Mutating a minibinder against an AMP-binding enzyme C-terminal domain

The target is an AMP-binding enzyme C-terminal domain-containing protein from Euteleosteomorpha.

Target sequence: MIIRRGENIYPAEIEQFLHTHPKVQEAQVIGVRDERMGEQVCACIRLKEGQDCSREEIRDFCKGQISHFKIPHYVCVCDSYPLTASGRSRRSN

Starting binder: SSLERRIMLLLILAMQILDGKVEPVDDFEPKDPLEDLEIILRNIKNDIEEEKKEGASPEEIARLEKGYALMYERFEKKKAAQ

Every structure and every verdict on binding here is a computed prediction, not a measurement.

Trial 1. In the binder's second helix, D36 hydrogen-bonds to target Y74, while N43 rests against target V32 and R33 and hydrogen-bonds to the R33 backbone. Does D36L+N43Y make the binder stick better? Prediction: No, it makes binding worse. The complex cannot be modelled reliably. Losing hydrogen bonds and adding bulk may both hurt, but the mutations cannot be judged separately. The starting design remains the running best.

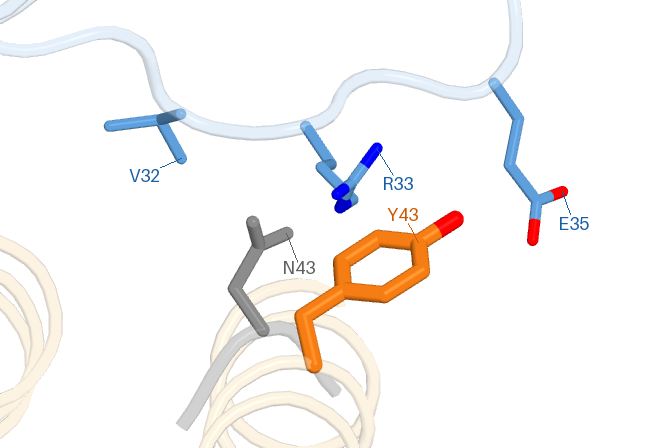
N43Y beside target V32, R33 and E35, with the old side chain gray, the new one orange and target residues blue. Here and below, any dashes link polar atoms that lie close in one sampled model; the text follows the consensus of the predictions, so the two can differ.

Trial 2. Binder E4, in the first helix, touches target A85, and F28, in the following loop, lies against target H68. Does E4M+F28M leave binding intact? Prediction: Yes, essentially untouched. M4 finds no consistent partner, and M28 meets target R5 instead. Binder M8 leaves target P82, and binder D27 loses its salt bridge to target R59, suggesting that these contacts are dispensable. Neither mutation is kept.

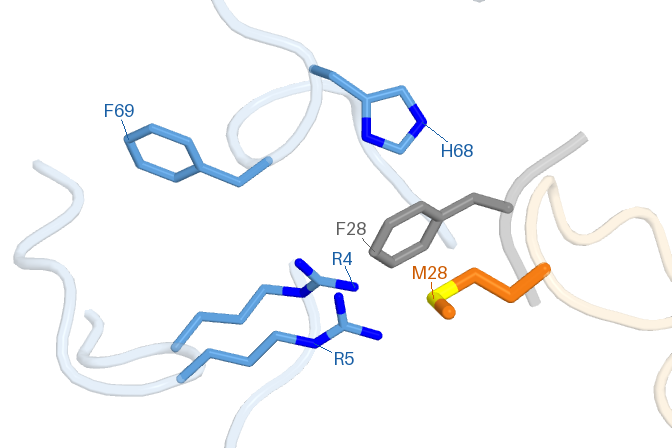
F28M with target R4, R5, H68 and F69.

Trial 3. Binder N43 reaches across to the target strand carrying V32 and R33. True or false: N43S makes the binder weaker. Prediction: True, it becomes weaker. Serine holds no lasting contact, and in the first helix R5 loses its hydrogen bond to target Q28 and L9 leaves target I30. Although polar, serine is probably too short to reach the backbone that asparagine bonds to. N43 stays.

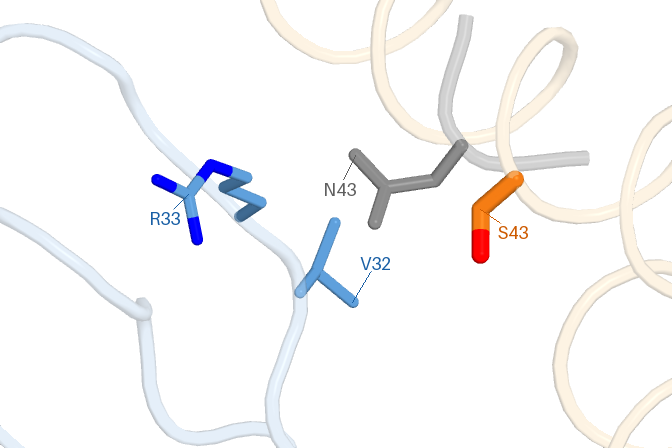
N43S with target V32 and R33.

Trial 4. Binder Q16, in the first helix, lies against target C76 and hydrogen-bonds to the backbone of V77, much as N43 does at target R33. What would you expect Q16R+N43R to do to binding, if anything? Prediction: Probably weaken it greatly. No dependable arrangement of the chains emerges. Long, charged arginines may fit poorly where neutral amides met the backbone, and R43 could repel target R33. Both are discarded.

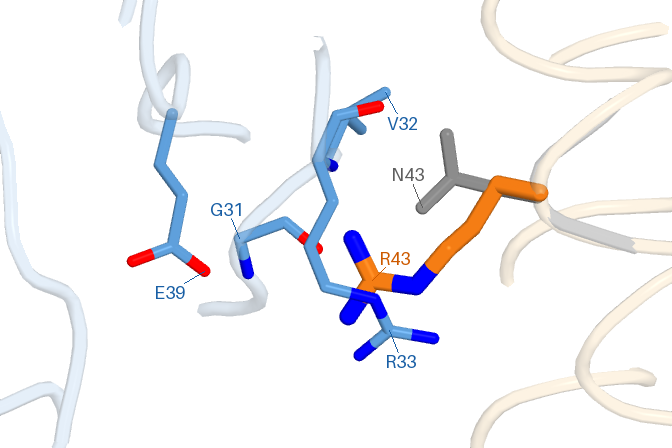
N43R near target G31, V32, R33 and E39, with the variant laid onto the earlier design's pose.

Trial 5. Binder R6, in the first helix, hydrogen-bonds to the backbone of target G31 but sits near the positive target R33. Does binding survive R6M intact? Prediction: Yes, intact. Methionine only grazes target I30, and binder N43 gains a hydrogen bond to R33. Relief from charge repulsion may offset the lost bond to G31. The running best is unchanged.

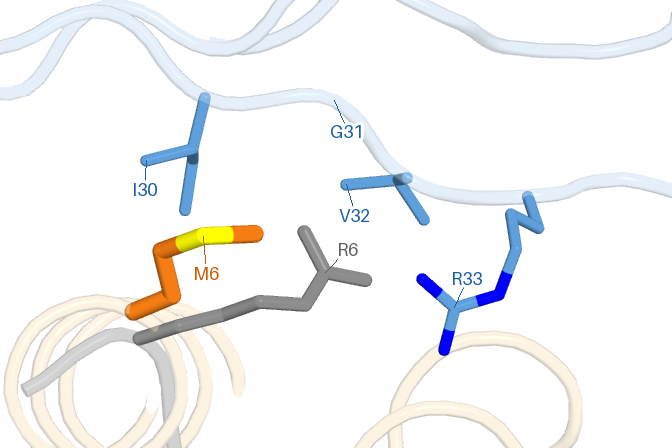
R6M with target I30, G31, V32 and R33.

Trial 6. Binder L10, in the first helix, rests on target I30, while E29, in the loop, just brushes target H73. Does L10N+E29Q improve the binder's hold? Prediction: No, it makes binding far worse. The binder's placement becomes uncertain. A polar amide against hydrophobic I30 is a plausible cause, though removing the charge at position 29 may contribute. The pair is dropped.

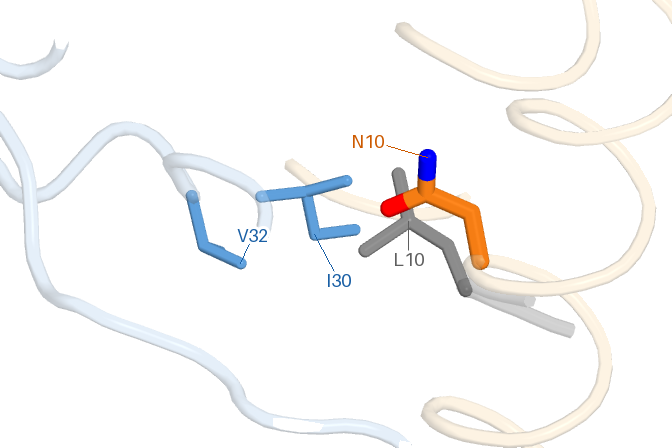
L10N with target I30 and V32.

Trial 7. Binder M8, in the first helix, touches target P82, and loop residue F28 touches target H68. Does M8Q+F28D leave binding intact? Prediction: Yes, and it improves it. The binder shifts, its L13 and V22 leave target C76, and its R6 no longer crowds target R33. Neither new side chain has a stable partner, so direct contacts do not explain the gain. Both mutations enter the new running best.

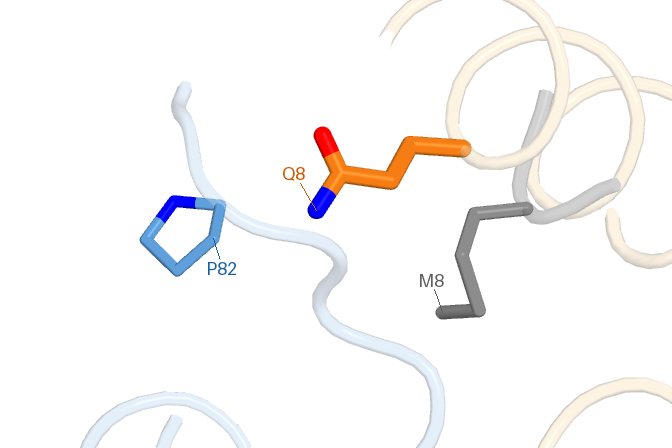
M8Q with target P82.

Trial 8. Binder L10 still makes its hydrophobic contact with target I30. True or false: L10H weakens binding. Prediction: True, it becomes weaker. Histidine keeps touching I30 and adds a hydrogen bond to the target G31 backbone, but the binder moves. Its L13 gains contacts, while its V22, D36 and I39 lose close contact with target R55, Y74 and D34, respectively. A polar ring probably fits here less well than leucine, even with the extra bond. L10 stays.

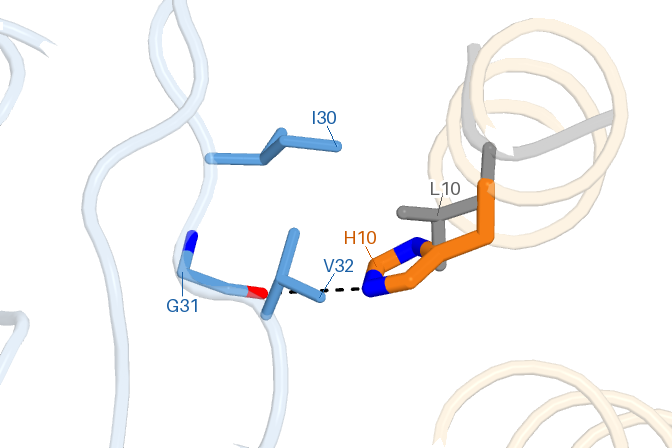
L10H with target I30, G31 and V32.

Trial 9. Binder D36 lies against target Y74 and hydrogen-bonds to it. What should D36E do to binding, if anything? Prediction: Probably nothing. Glutamate preserves both interactions and adds a hydrogen bond to target H73. The binder shifts, pairing its K31 with target D34 but bringing its R6 back near target R33. Either acid seems able to serve Y74, and the running best keeps D36.

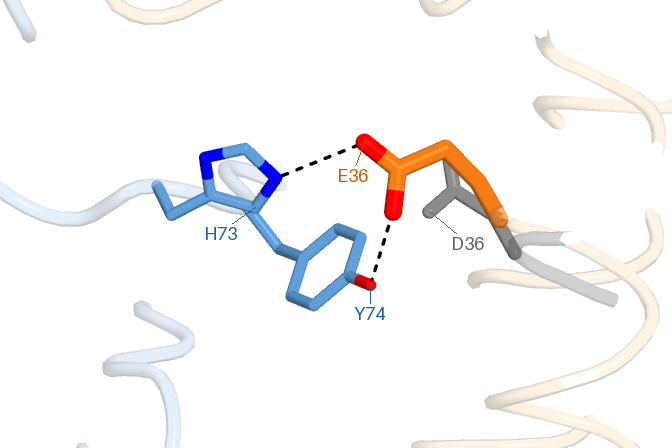
D36E with target H73 and Y74.

Trial 10. Binder L9, in the first helix, nestles against Q28, I30 and C44 on the target's strands. Does binding survive L9V intact? Prediction: Yes, intact. The smaller valine gives up Q28 but still reaches I30 and C44, suggesting that the hydrophobic part of this contact matters most. With no clear gain, V9 is not adopted.

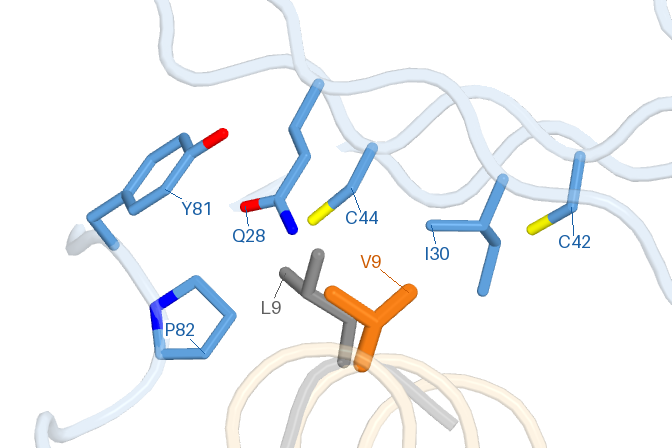
L9V with target Q28, I30, C42, C44, Y81 and P82.

Trial 11. Binder E23, in the loop, makes only glancing contact with target R55, while N43 holds the backbone of target R33. Does E23T+N43R make the binder stick better? Prediction: No, it makes binding much worse. No trustworthy complex is obtained. N43R also appeared in trial 4, which casts suspicion on arginine beside target R33, although neither trial isolates it. Both mutations are set aside.

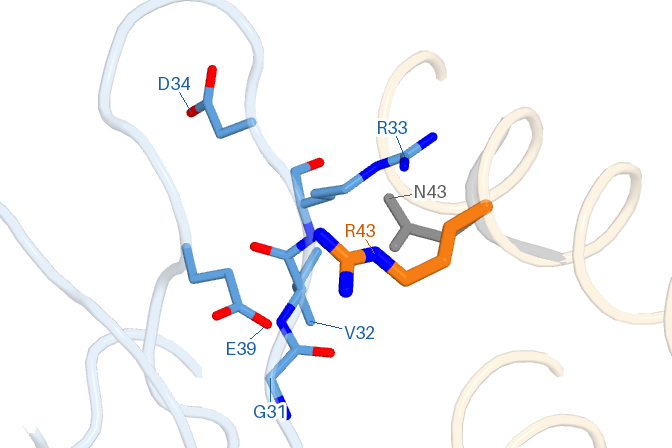
N43R near target G31, V32, R33, D34 and E39, with the variant laid onto the earlier design's pose.

Trial 12. In the binder's first helix, I12 touches target Y81 and L13 touches target Y74. Does I12Y+L13M leave binding intact? Prediction: No, it impairs binding. Y12 meets target C76 and C78, and M13 spreads across target C42, Y74 and C76. However, the binder shifts and its V22 leaves target R55. The larger or longer side chains may push the helix out of its preferred position. Neither is retained.

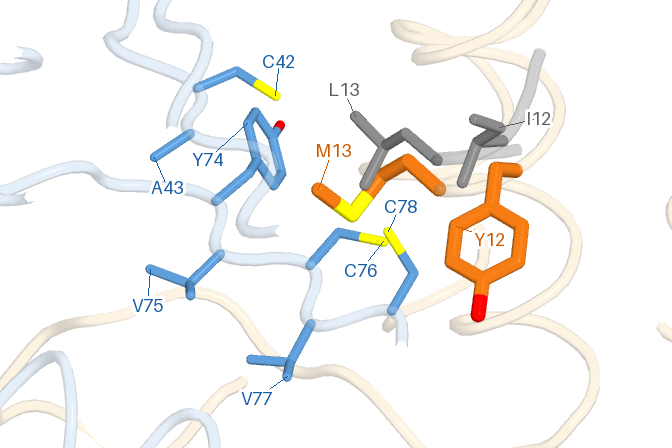
I12Y+L13M with target C42, A43, Y74, V75, C76, V77 and C78.

Trial 13. Binder L9 contacts target Q28, I30 and C44, and loop residue V22 leans on R55 in a target helix. True or false: L9I+V22M weakens binding. Prediction: False, it becomes stronger. Both positions keep their partners as the binder shifts. Binder D47 gains a salt bridge to target R33, though binder R6 and K31 approach target arginines. A better hydrophobic fit is plausible, but neither mutation can take sole credit. Both join the running best.

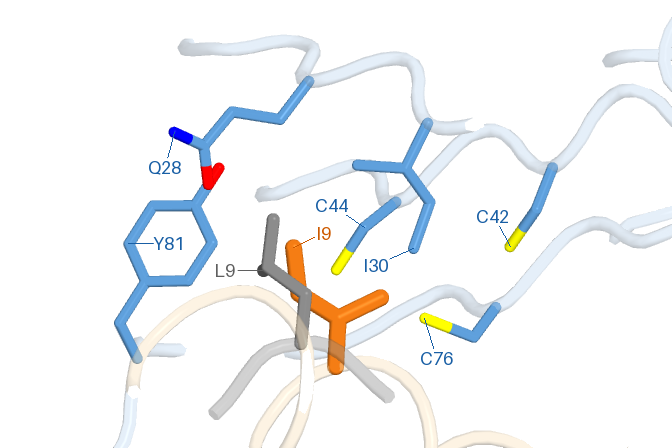
L9I with target Q28, I30, C42, C44, C76 and Y81.

Trial 14. Binder K31, in the loop, touches target H73 and sits near the like-charged target R36. Binder R63, in the third helix, has no regular partner. What would K31Q+R63E do to binding? Prediction: Probably nothing. Q31 retains H73 without the repulsion, and E63 merely skims target A85. That repulsion may cost little, unless the two changes cancel. The running best stands.

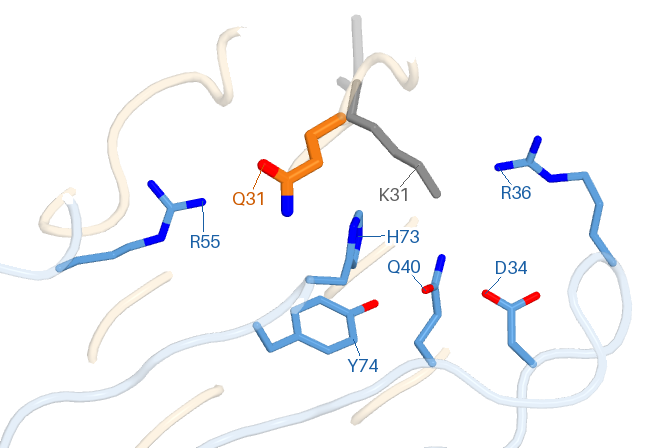
K31Q with target D34, R36, Q40, R55, H73 and Y74.

Trial 15. In the binder's first helix, R5 touches and hydrogen-bonds to target Q28, while L10 covers target I30. Does binding survive R5Y+L10P intact? Prediction: No, it weakens sharply. The chains have no convincing modelled fit. Proline lacks the backbone NH that a helix needs and probably distorts this one, while replacing R5 may add to the damage. Neither change goes forward.

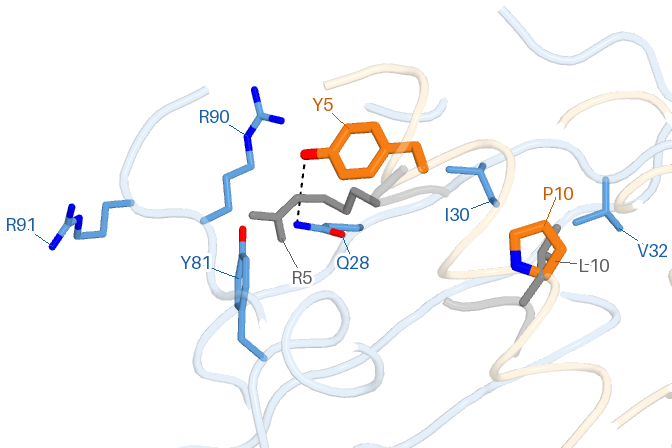
R5Y+L10P with target Q28, I30, V32, Y81, R90 and R91.

Trial 16. Binder R63, in the third helix, makes no persistent contact with the target. Does R63K tighten binding? Prediction: No, binding stays roughly where it was. Lysine finds no partner either. Together with trial 14, this suggests that position 63 lies outside the working interface. R63 is retained.

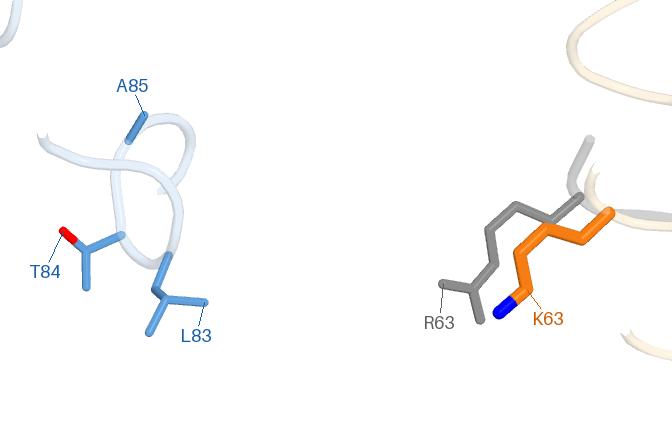
R63K with target L83, T84 and A85.

Trial 17. Binder E29, in the loop, now forms a salt bridge with target R36. Does E29D leave binding intact? Prediction: Yes, and it improves it. Aspartate keeps the salt bridge, settles against target M37 and H73, and hydrogen-bonds to target Q40. It also sits near the negative target D34, but binder K31 gains a salt bridge to that residue. The shorter acid probably lets the loop fit more closely. E29D joins the running best.

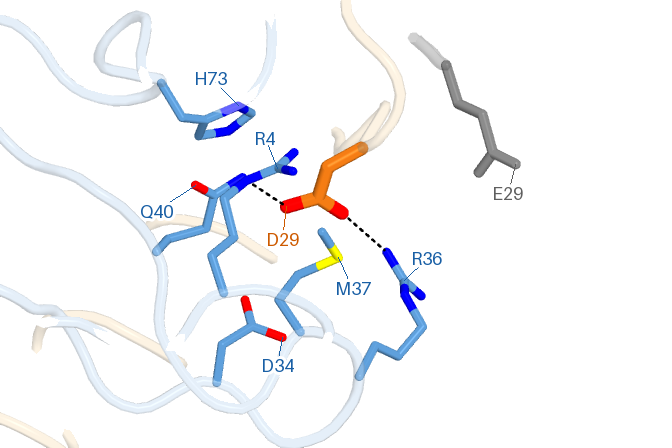
E29D with target R4, D34, R36, M37, Q40 and H73, with the old binder laid onto the new pose.

Trial 18. Binder L10 rests against target I30, and binder E35, in the second helix, forms a salt bridge with target R36. True or false: L10G+E35Y weakens binding. Prediction: True, it becomes far weaker. G10 loses I30, while Y35 lies against R36 and hydrogen-bonds to target D34. Binder D28 loses a salt bridge to target R4, and D29 lets go of target Q40 and H73. Glycine's missing side chain, its flexibility and the lost charge at position 35 could all contribute. The pair is dropped.

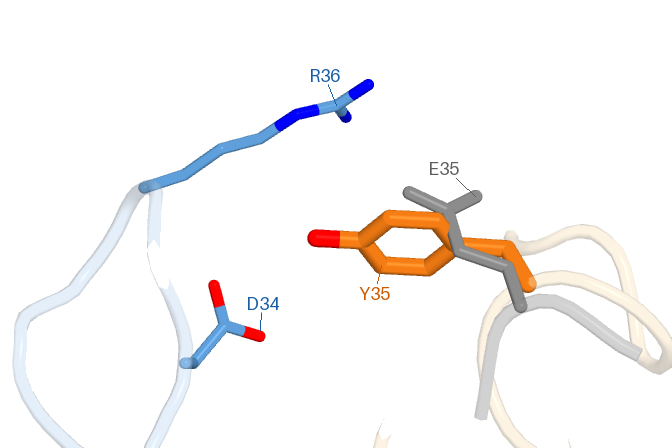
E35Y with target D34 and R36.

The best design overall comes from trial 17 and carries M8Q+L9I+V22M+F28D+E29D. Its interface is modelled with confidence, and its predicted binding is far better than the starting design's.

Final binder: SSLERRIQILLILAMQILDGKMEPVDDDDPKDPLEDLEIILRNIKNDIEEEKKEGASPEEIARLEKGYALMYERFEKKKAAQ

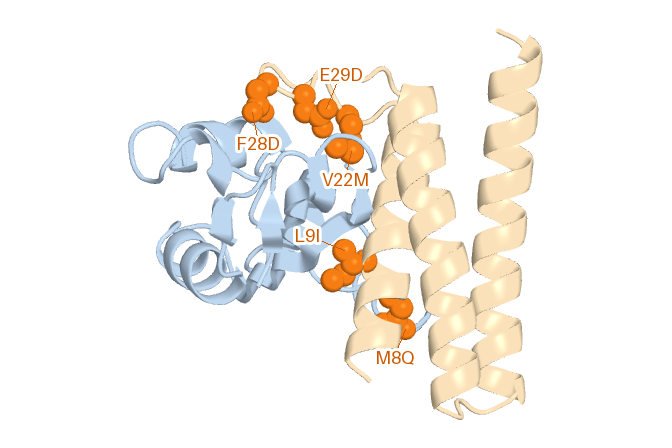
The whole final complex, with the target pale blue, the binder pale orange and side chains that differ from the start as orange spheres.

Against this target, the predictions favor a first helix that lays aliphatic side chains on the strands: binder I9 against target I30 and C44, L10 against I30, I12 against C76, and L13 against Y74. Position 9 tolerates some variation in size, and isoleucine there came with a predicted gain alongside M22, which rests on target R55. Leucine is preferred at position 10, where every variant fared worse, though only histidine was tested alone.

Around that patch, the predictions favor neutral amides that reach the target's backbone, binder N43 to R33 and, less certainly, binder Q16 to V77. Position 36 accepts either acid for its hydrogen bond to target Y74. Acids also suit the nearby target arginines: in the final model, binder D28 pairs with target R4 and R5, and binder D29 and E35 pair with target R36. The clearest single lesson is the short aspartate at position 29.

The predictions argue against polar or helix-breaking residues at binder position 10, a shorter or bulkier side chain at 43, and changing 12 and 13 together to tyrosine and methionine. Extra contacts alone do not ensure better predicted binding, and the changes tried at positions 4, 6, 31 and 63 offer little.